Scientist: What kind of surface asks a binder for opposite things at once? Here, strands carry lysines right beside leucine, isoleucine and aromatic side chains, so a partner has to answer positive charge and bury grease within a few residues. The target is a DUF4840 domain-containing protein from Bacteroidota, and the binder is an 88-residue miniprotein.

Target sequence: MKSTSKFILLLLTLLTVSCSSYEDTFSLQKSIFIADSENPGLPIYSEWGYNSFGAYIDRQVFTSDNSNLPTKIIVNHDTLHLLLKGVMNGRFASLKFSFVGYPIADYINLTTLNDKTINLKSDSCKVLLTRENVAEDIKIIEGTFTFKRIQNLYVDKEYTKAIVSGVFNLKMFFNNEPTAISSGRFDLGIGYENFYNF
Starting binder sequence: MSEEESLLDLLNPVSIETAAVELIEEAIEKKKLRFDLDDGEVYLGVDGVLVELSVDENGRVFAQIGDQPPEEVELPESVIELLEEYDQ

This is the structural model for those sequences.
Amino acid sequence: MKSTSKFILLLLTLLTVSCSSYEDTFSLQKSIFIADSENPGLPIYSEWGYNSFGAYIDRQVFTSDNSNLPTKIIVNHDTLHLLLKGVMNGRFASLKFSFVGYPIADYINLTTLNDKTINLKSDSCKVLLTRENVAEDIKIIEGTFTFKRIQNLYVDKEYTKAIVSGVFNLKMFFNNEPTAISSGRFDLGIGYENFYNF
Amino acid sequence: MSEEESLLDLLNPVSIETAAVELIEEAIEKKKLRFDLDDGEVYLGVDGVLVELSVDENGRVFAQIGDQPPEEVELPESVIELLEEYDQ
């Protein structure tokens, strides 16, 4: 009886895997990329939660790819981290913004940052670029990061996610040469699955 | 002295794996970790220091502690078992 029940459970798992294969194909496209004709290679700026982002880094295109959830917001104590994990020249890269002074406890409270502009040169800000597991510490000359719009989605009078949309740009030194991260934009759906609070 | 400076004082090529083990054990005790198994990642928040553990396509494990560059580590099997038990 016990091995028969285990066999039945295994068969049910195989049936769900078959259905999940079709759903997995759709879920692999969790990022919606609509090209910006005025900024070649980048997605449009949008406020719909497309899970897309892009920027030029030293004139190279950095964007979300069509992966699961390319972004996370992690609040650790009073520091908010925004992790943008994407591709640059066909290789994995990540850009992390860290802001001290934002002890946000839940994704529904991200709206307190709506329309907030942060000066990236502040000692309370850090920007880290990682390419092929080699981190490049950016010495910021000037820059801004703006949460242009943060809105909570309701379904059946319950919060399901926050849509976090914004823009950024900065100038930096890299190998004693001034360079830029420019035309930065993001449009993120943030919920329990990609908001961590420690 | 800040918590980041304390961790930096412990970081050297030989001690990175030891620091990662200690941080993982503390994070488990305090229940301050989250898994992203689809991307092969573990995030830990210990005393205001964010730690990221990740696995690349070749099965190499990397640890990024605070704002330091990620460095390849070999986690002891005991640590891997602790992480696997916690996720269940």
């Amino acid at each position: 009886m016990k091995s028969t029940s285990k066999f039945i459970l295994l068969l049910l798992t195989l049936l769900t895997v078959s259905c999940s294969s079709y759903e997995d194909t759709f879920s692999l496209q969790k990022s919606i990329f609509i090209a910006d004709s005025e900024n070649p290679g980048l997605p449009i700026y949008s406020e719909w939660g497309y899970n897309s982002f892009g920027a030029y880094i030293d004139r190279q295109v950095f964007t979300s790819d069509n992966s699961n959830l390319p972004t996370k917001i992690i609040v650790n104590h009073d520091t908010l981290h925004l992790l943008l994990k994407g591709v640059m020249n066909g290789r994995f890269a990540s850009l992390k913004f860290s802001f001290v002074g934002y002890p946000i406890a839940d994704y529904i409270n991200l709206t307190t940052l709506n329309d907030k502009t942060i000066n990236l040169k502040s000692d309370s800000c850090k920007v880290l670029l990682t390419r092929e597991n080699v981190a490049e510490d950016i010495k910021i000359i000037e820059g801004t990061f703006t949460f242009k719009r943060i809105q909570n989605l309701y379904v059946d009078k319950e919060y399901t996610k926050a849509i976090v949309s914004g823009v950024f740009n900065l100038k930096m030194f890299f190998n004693n040469e001034p360079t830029a991260i420019s035309s930065g934009r993001f449009d993120l759906g943030i919920g329990y699955e990609n908001f961590y609070n420690f | 002295m800040s918590e980041e400076e304390s961790l930096l004082d412990l970081l050297n090529p030989v001690s990175i794996e030891t620091a990662a083990v200690e941080l993982i054990e503390e994070a488990i005790e305090k229940k301050k970790l989250r898994f992203d198994l689809d991307d092969g990642e573990v995030y830990l928040g210990v005393d205001g220091v964010l730690v990221e553990l990740s696995v690349d396509e070749n099965g190499r494990v990397f640890a990024q502690i605070g704002d330091q560059p990620p460095e390849e580590v070999e986690l002891p099997e005991s640590v891997i078992e602790l992480l696997e038990e916690y996720d269940q």

Colleague: One caution first: every structure and every verdict here is a prediction model's opinion of the interface, not a measurement. In the starting model, the binder's E41 and D36 form salt bridges with the target's lysines, E41 with K72 and K85, D36 with K72. Binder Y43 lies among target K72, I74, L83, Y196 and F198 and hydrogen-bonds to K85. Binder R34 reaches the target's C-terminal strand, where its side chain hydrogen-bonds to the backbone of Y192 and F195.

Scientist: The first design carries E41L and D67N. What do those acids do beforehand?

Colleague: E41, on strand 2, bridges K72 and K85; D67, in a loop, lies against K126. The predicted effect of the pair is negative, so the parent sequence is unchanged. L41 only grazes K85, while N67 still rests on K126. R34 also loses its hydrogen bond to the F195 backbone. A likely reason is that leucine has no charge to offer two lysines, though D67N may contribute.

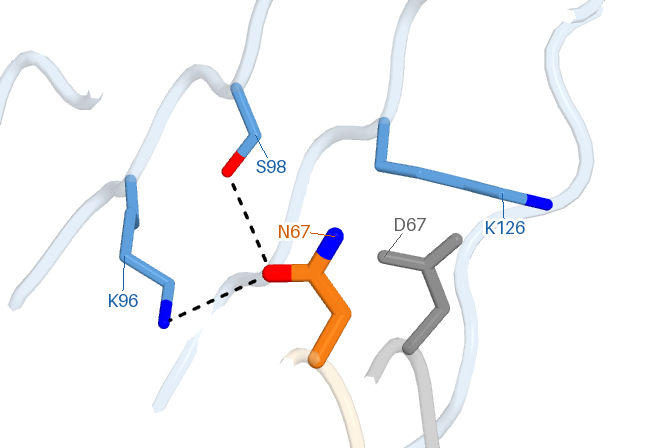
Close-up of D67N, with the old side chain gray, the new one orange and target residues K96, S98 and K126 blue. Here and below, any dashes link polar atoms that lie close in one sampled model; the text counts only contacts that most of the models share.

Scientist: Next, E41Q with G48I. Glutamine keeps the length and polarity of glutamate, and G48 sits in a loop.

Colleague: E41 has its two lysine bridges to lose, whereas G48 makes only slight contact with N76. This design is far inferior to the parent sequence by the score, and the parent stays. The model finds no pose it trusts, so there are no new contacts to read. Glutamine is neutral and cannot replace the salt bridges, which may matter, but G48I is a second suspect.

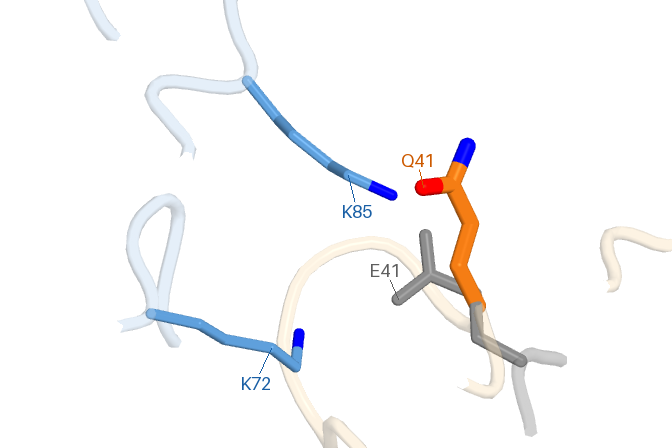
E41Q laid onto the earlier design's pose, near target K72 and K85.

Scientist: What about R34M plus D36G, both on strand 1?

Colleague: R34 hydrogen-bonds to the backbone of Y192 and F195 and packs on Y192, Y196 and F198; D36 pairs with K72. The double mutant is much less likely to bind, by the model, and isn't carried forward. Its placement is too uncertain to show replacement contacts. Methionine can cover grease but lacks arginine's hydrogen-bonding groups, and glycine has no side chain to meet K72. The two losses can't be separated.

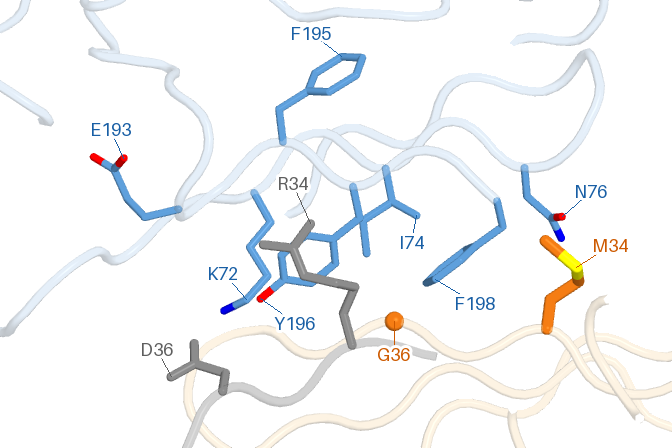
R34M and D36G laid onto the earlier design's pose, with target K72, I74, N76, E193, F195, Y196 and F198.

Scientist: Then D36Y and E41N, which change both acids that face K72.

Colleague: Between them, those acids hold K72 and K85. The design underperforms the parent sequence badly in silico, and the parent remains. Again the predicted pose is unreliable. Both replacements are uncharged, so the likeliest cost is the lost attraction to the lysines.

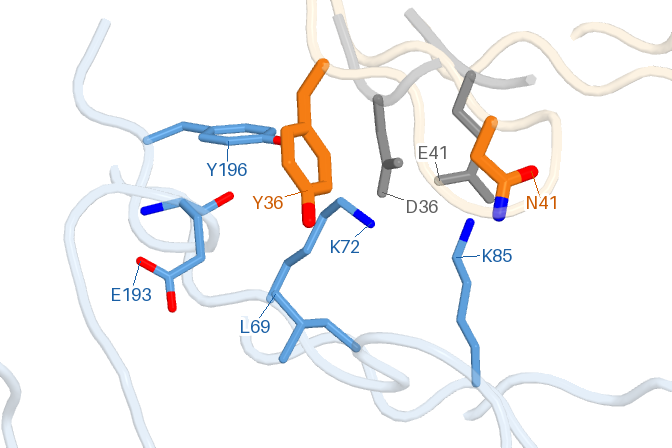
D36Y and E41N laid onto the earlier design's pose, near target L69, K72, K85, E193 and Y196.

Scientist: Could a larger aromatic do better there? The next design has D36W and D38Y.

Colleague: D36 bridges K72, and D38, in the following loop, lightly touches N68. Predicted affinity is far lower, and neither mutation is kept. The model can't place this binder with confidence. Tryptophan brings surface area but no negative charge for K72; what D38Y adds to the result is unknown.

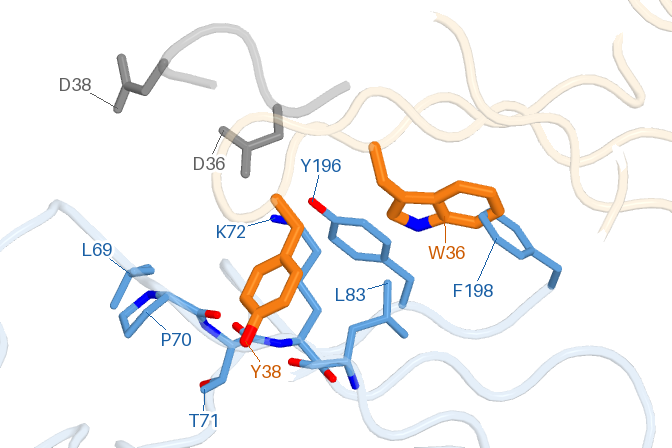
D36W and D38Y laid onto the earlier design's pose, with target L69, P70, T71, K72, L83, Y196 and F198.

Scientist: D36W comes up again, this time with G45A on strand 2.

Colleague: The K72 bridge is at stake once more, while G45 just brushes N76 and F198. By the score, the design is greatly inferior, so the parent sequence stands. No dependable interface emerges. The missing charge at 36 is again a reasonable suspect, although even a small methyl group at 45 could play a part.

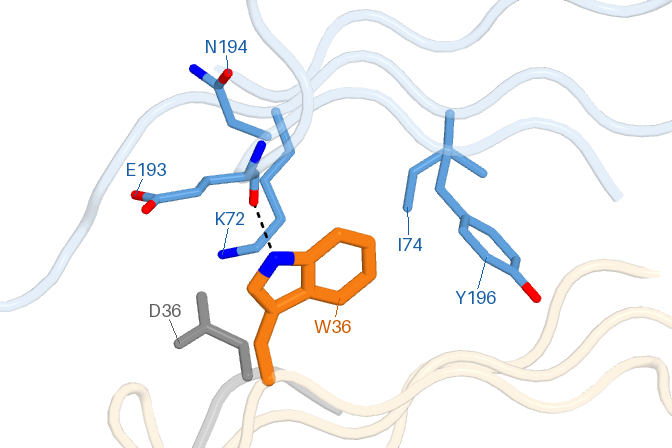
Close-up of D36W, near target K72, I74, E193, N194 and Y196.

Scientist: And E41Q with L44P?

Colleague: E41 has the bridges to K72 and K85; L44, also on strand 2, has a marginal contact with F198. The predicted effect is strongly negative, and the parent doesn't change. The pose is not one the model stands behind. Besides the neutral glutamine, proline tends to disrupt a strand, so either mutation could be responsible.

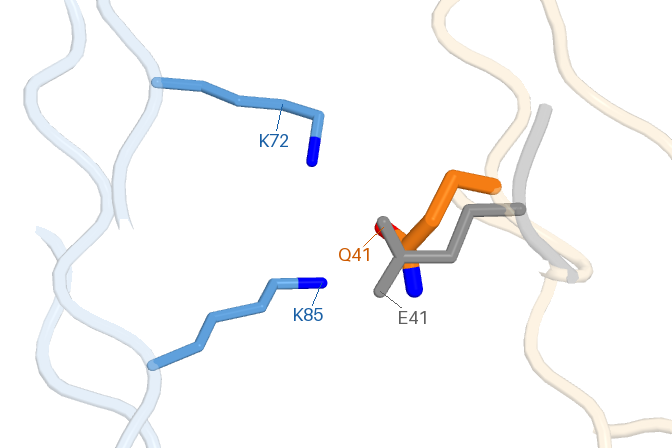
E41Q laid onto the earlier design's pose, near target K72 and K85.

Scientist: Now Y43L and F62I, two aromatics traded for aliphatics.

Colleague: Y43 packs on K72, I74, L83, Y196 and F198 and hydrogen-bonds to K85; F62, on strand 4, packs on N133. The design is much less likely to bind than the parent sequence, by the model, and is set aside. L43 keeps I74, Y196 and F198 but loses the rest, and I62 has no lasting contact. R34 also loses both of its backbone hydrogen bonds. Leucine is greasy but has no hydroxyl for K85, which probably explains part of the drop.

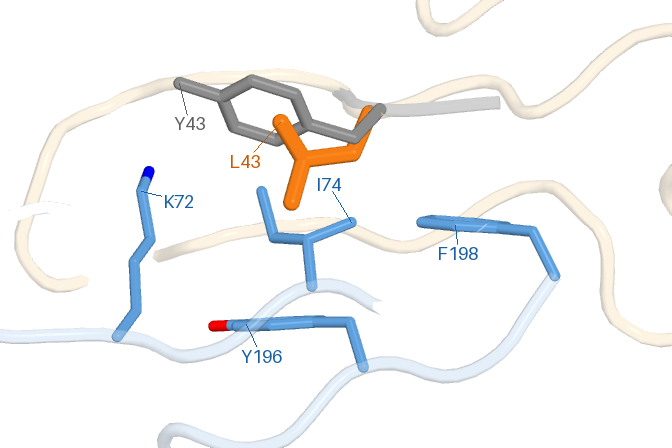
Y43L, with the old binder laid onto the new pose, near target K72, I74, Y196 and F198.

Scientist: The following design has F35Y on strand 1 and P70A in a loop.

Colleague: F35 skims Y196, while P70 packs on N133 and A135. This pair underperforms in silico, and the parent sequence holds. Y35 now packs on F7, but A70 has no steady contact. Alanine's smaller side chain may give up useful surface, though the pairing leaves F35Y unjudged.

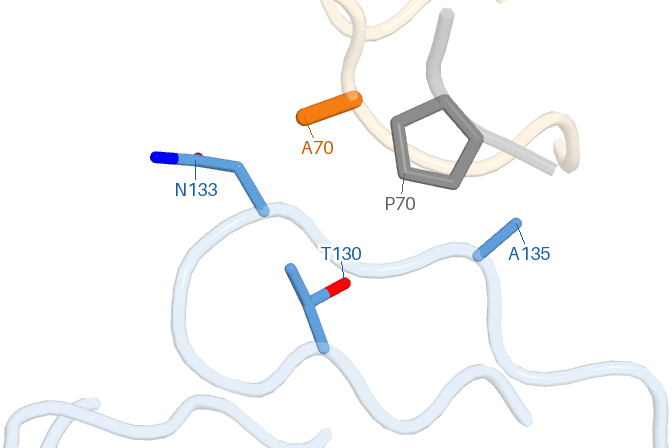
Close-up of P70A, near target T130, N133 and A135.

Scientist: Suppose positive charge goes in instead: F35R and L44K.

Colleague: F35 and L44 make only light contact, with Y196 and F198 respectively. Predicted affinity falls a long way, and both mutations are dropped. The model offers no trustworthy arrangement. Two more positive charges on a binder facing a lysine-rich surface are a plausible problem.

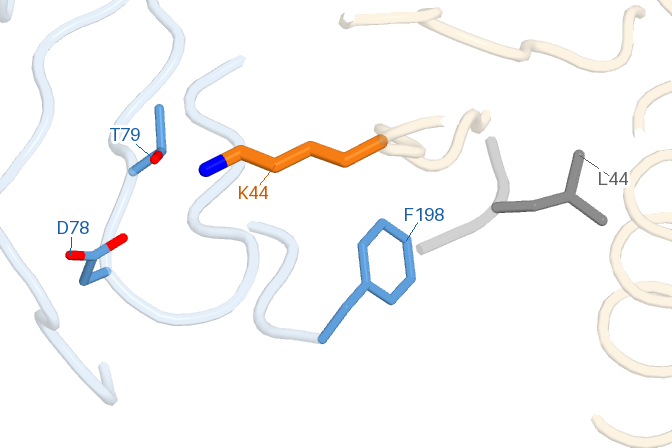
L44K laid onto the earlier design's pose, near target D78, T79 and F198.

Scientist: G40L and Q88H come next. Does either position touch the target?

Colleague: Neither has a steady contact beforehand. G40 is on strand 2 and Q88 is at the C-terminus. This design outperforms the parent sequence in silico, so it becomes the new parent, with L40 and H88 carried forward. L40 packs on L11 and L12 of the target's N-terminal helix; F35 now reaches L11 and L14, and L37 reaches L11. H88 still touches nothing steadily. Leucine meeting leucine is a sensible explanation, but Q88H was not tested apart.

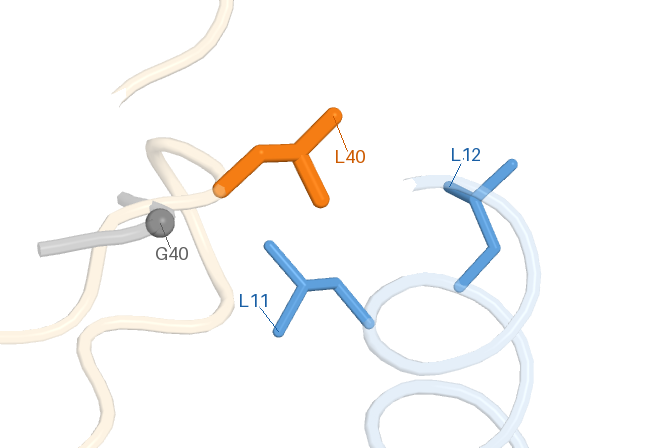
Close-up of G40L, near target L11 and L12.

Scientist: On that background, D38V and F62W.

Colleague: D38 now lies loosely near L15, T25, F26 and Q29, and F62 packs on N133. The design is far inferior by the score, and the parent from the previous step stays. No reliable pose comes back. The contacts don't explain why: valine would seem at home near L15 and F26, and tryptophan is still aromatic.

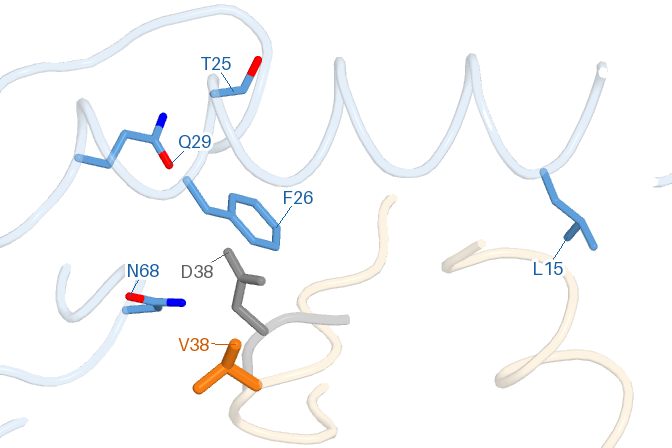
Close-up of D38V, near target L15, T25, F26, Q29 and N68.

Scientist: What happens with L37P and D39E, both in the loop between strands 1 and 2?

Colleague: L37 packs on L11, L14 and L15, and D39 on P70. The predicted effect is negative, and the parent sequence is retained. P37 keeps only L15, while E39 still packs on P70. Elsewhere, L53 lets go of F7. Less greasy contact with the helix is the probable cost, with D39E not excluded.

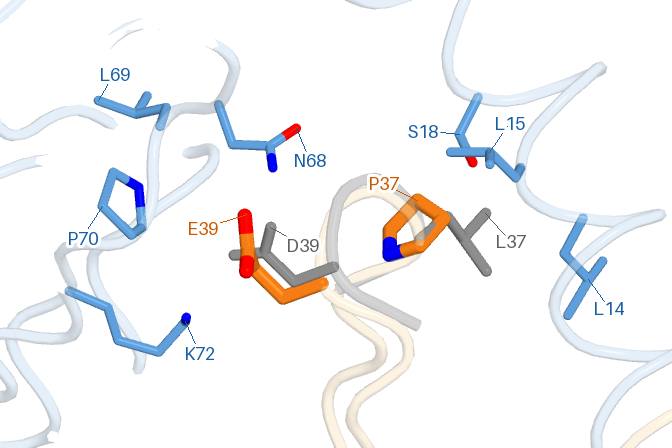
Close-up of L37P and D39E, near target L14, L15, S18, N68, L69, P70 and K72.

Scientist: F35Y returns, now with P69S.

Colleague: F35 packs on L11 and L14 here, and P69 on A135. This one is more likely to bind, by the model, so Y35 and S69 join the parent sequence. Y35 keeps both leucines. S69 packs on V134, and its side chain hydrogen-bonds to the backbone of A135. Q64 also gains a hydrogen bond to T130, and D67 a salt bridge with K96. Serine's polar hydroxyl plausibly helps, but the two mutations arrive together.

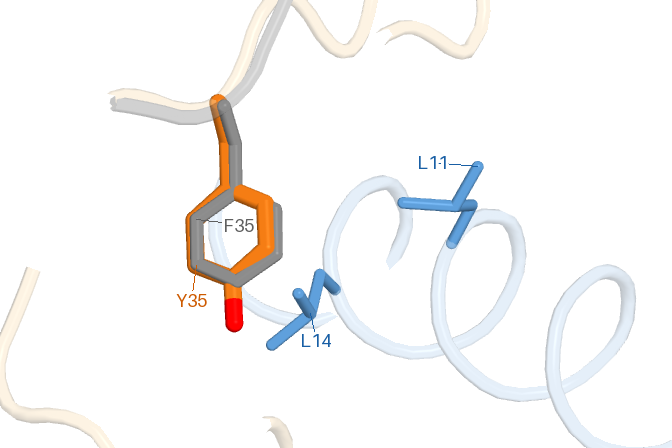
Close-up of F35Y, near target L11 and L14.

Scientist: Next, G45I and I80L.

Colleague: G45 barely meets N76 and F198; I80, on helix 3, packs on K6 and F7. The design falls far below the parent sequence in predicted affinity, and the parent stays. No pose is firm enough to interpret. Isoleucine may be too bulky where glycine sits, whereas I80L is a mild swap on paper.

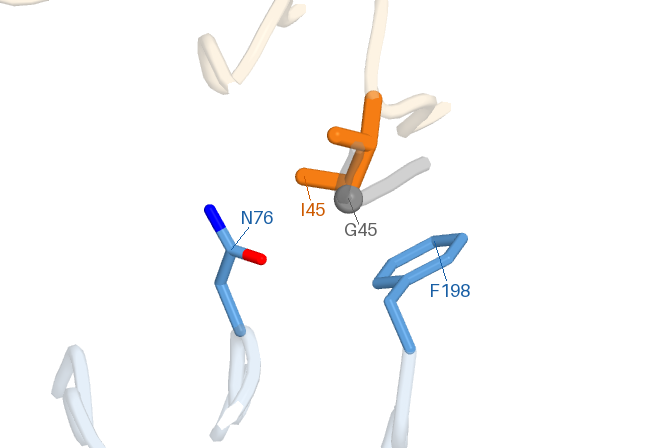
Close-up of G45I, near target N76 and F198.

Scientist: And D38V with Q68A?

Colleague: Both are loop residues with faint contacts, D38 to N68 and Q68 to A135. The design underperforms by a wide margin in silico, so the parent sequence is kept. V38 has no steady contact, and A68 still only grazes A135. The binder shifts as a whole: R34 loses its packing on F198, Y35 on L14 and D36 on K72. Why it shifts isn't clear from the contacts.

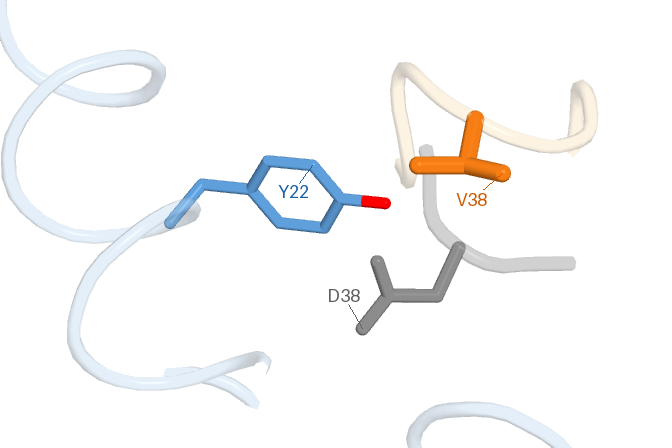
D38V, with the old binder laid onto the new pose, near target Y22.

Scientist: So which sequence stands at the end?

Colleague: The one with G40L, Q88H, F35Y and P69S, which is predicted to be far superior to the starting design.

Final binder sequence: MSEEESLLDLLNPVSIETAAVELIEEAIEKKKLRYDLDDLEVYLGVDGVLVELSVDENGRVFAQIGDQSPEEVELPESVIELLEEYDH

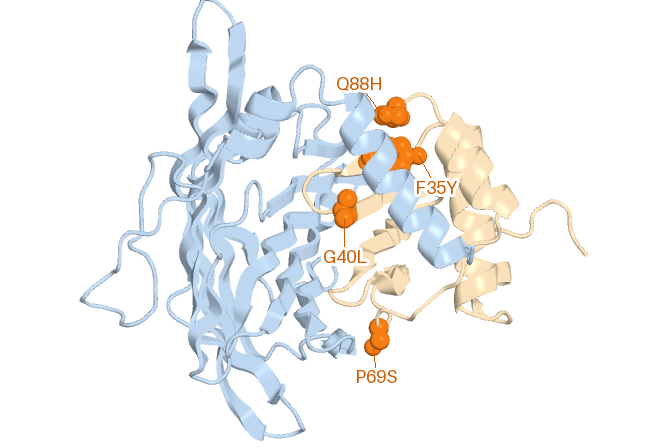
The whole final complex, with the target pale blue, the binder pale orange and the side chains that differ from the start shown as orange spheres.

Scientist: What does this target want from a binder, then?

Colleague: The predictions favor acids at 36 and 41, facing K72 and K85. Every neutral replacement tried there scores worse, though always alongside another mutation. They also favor arginine at 34, for the backbone of Y192 and F195, and tyrosine at 43, which combines an aromatic surface with a hydrogen bond to K85.

Against the helix, greasy side chains at 37 and 40 suit L11 and its neighboring leucines, and position 35 accepts phenylalanine or tyrosine. Near N133 to A135, the favored set is F62, S69 and P70, with D67 close to K96 and K126.

Scientist: And what should a designer avoid?

Colleague: Neutralizing the acids that face lysines, adding positive charge at 35 and 44, and putting proline at 37 or 44. Glycine at 45 and aspartate at 38 also look worth keeping, although their contacts are slight and don't show why. Since every design changes two residues, these remain leads to test one mutation at a time.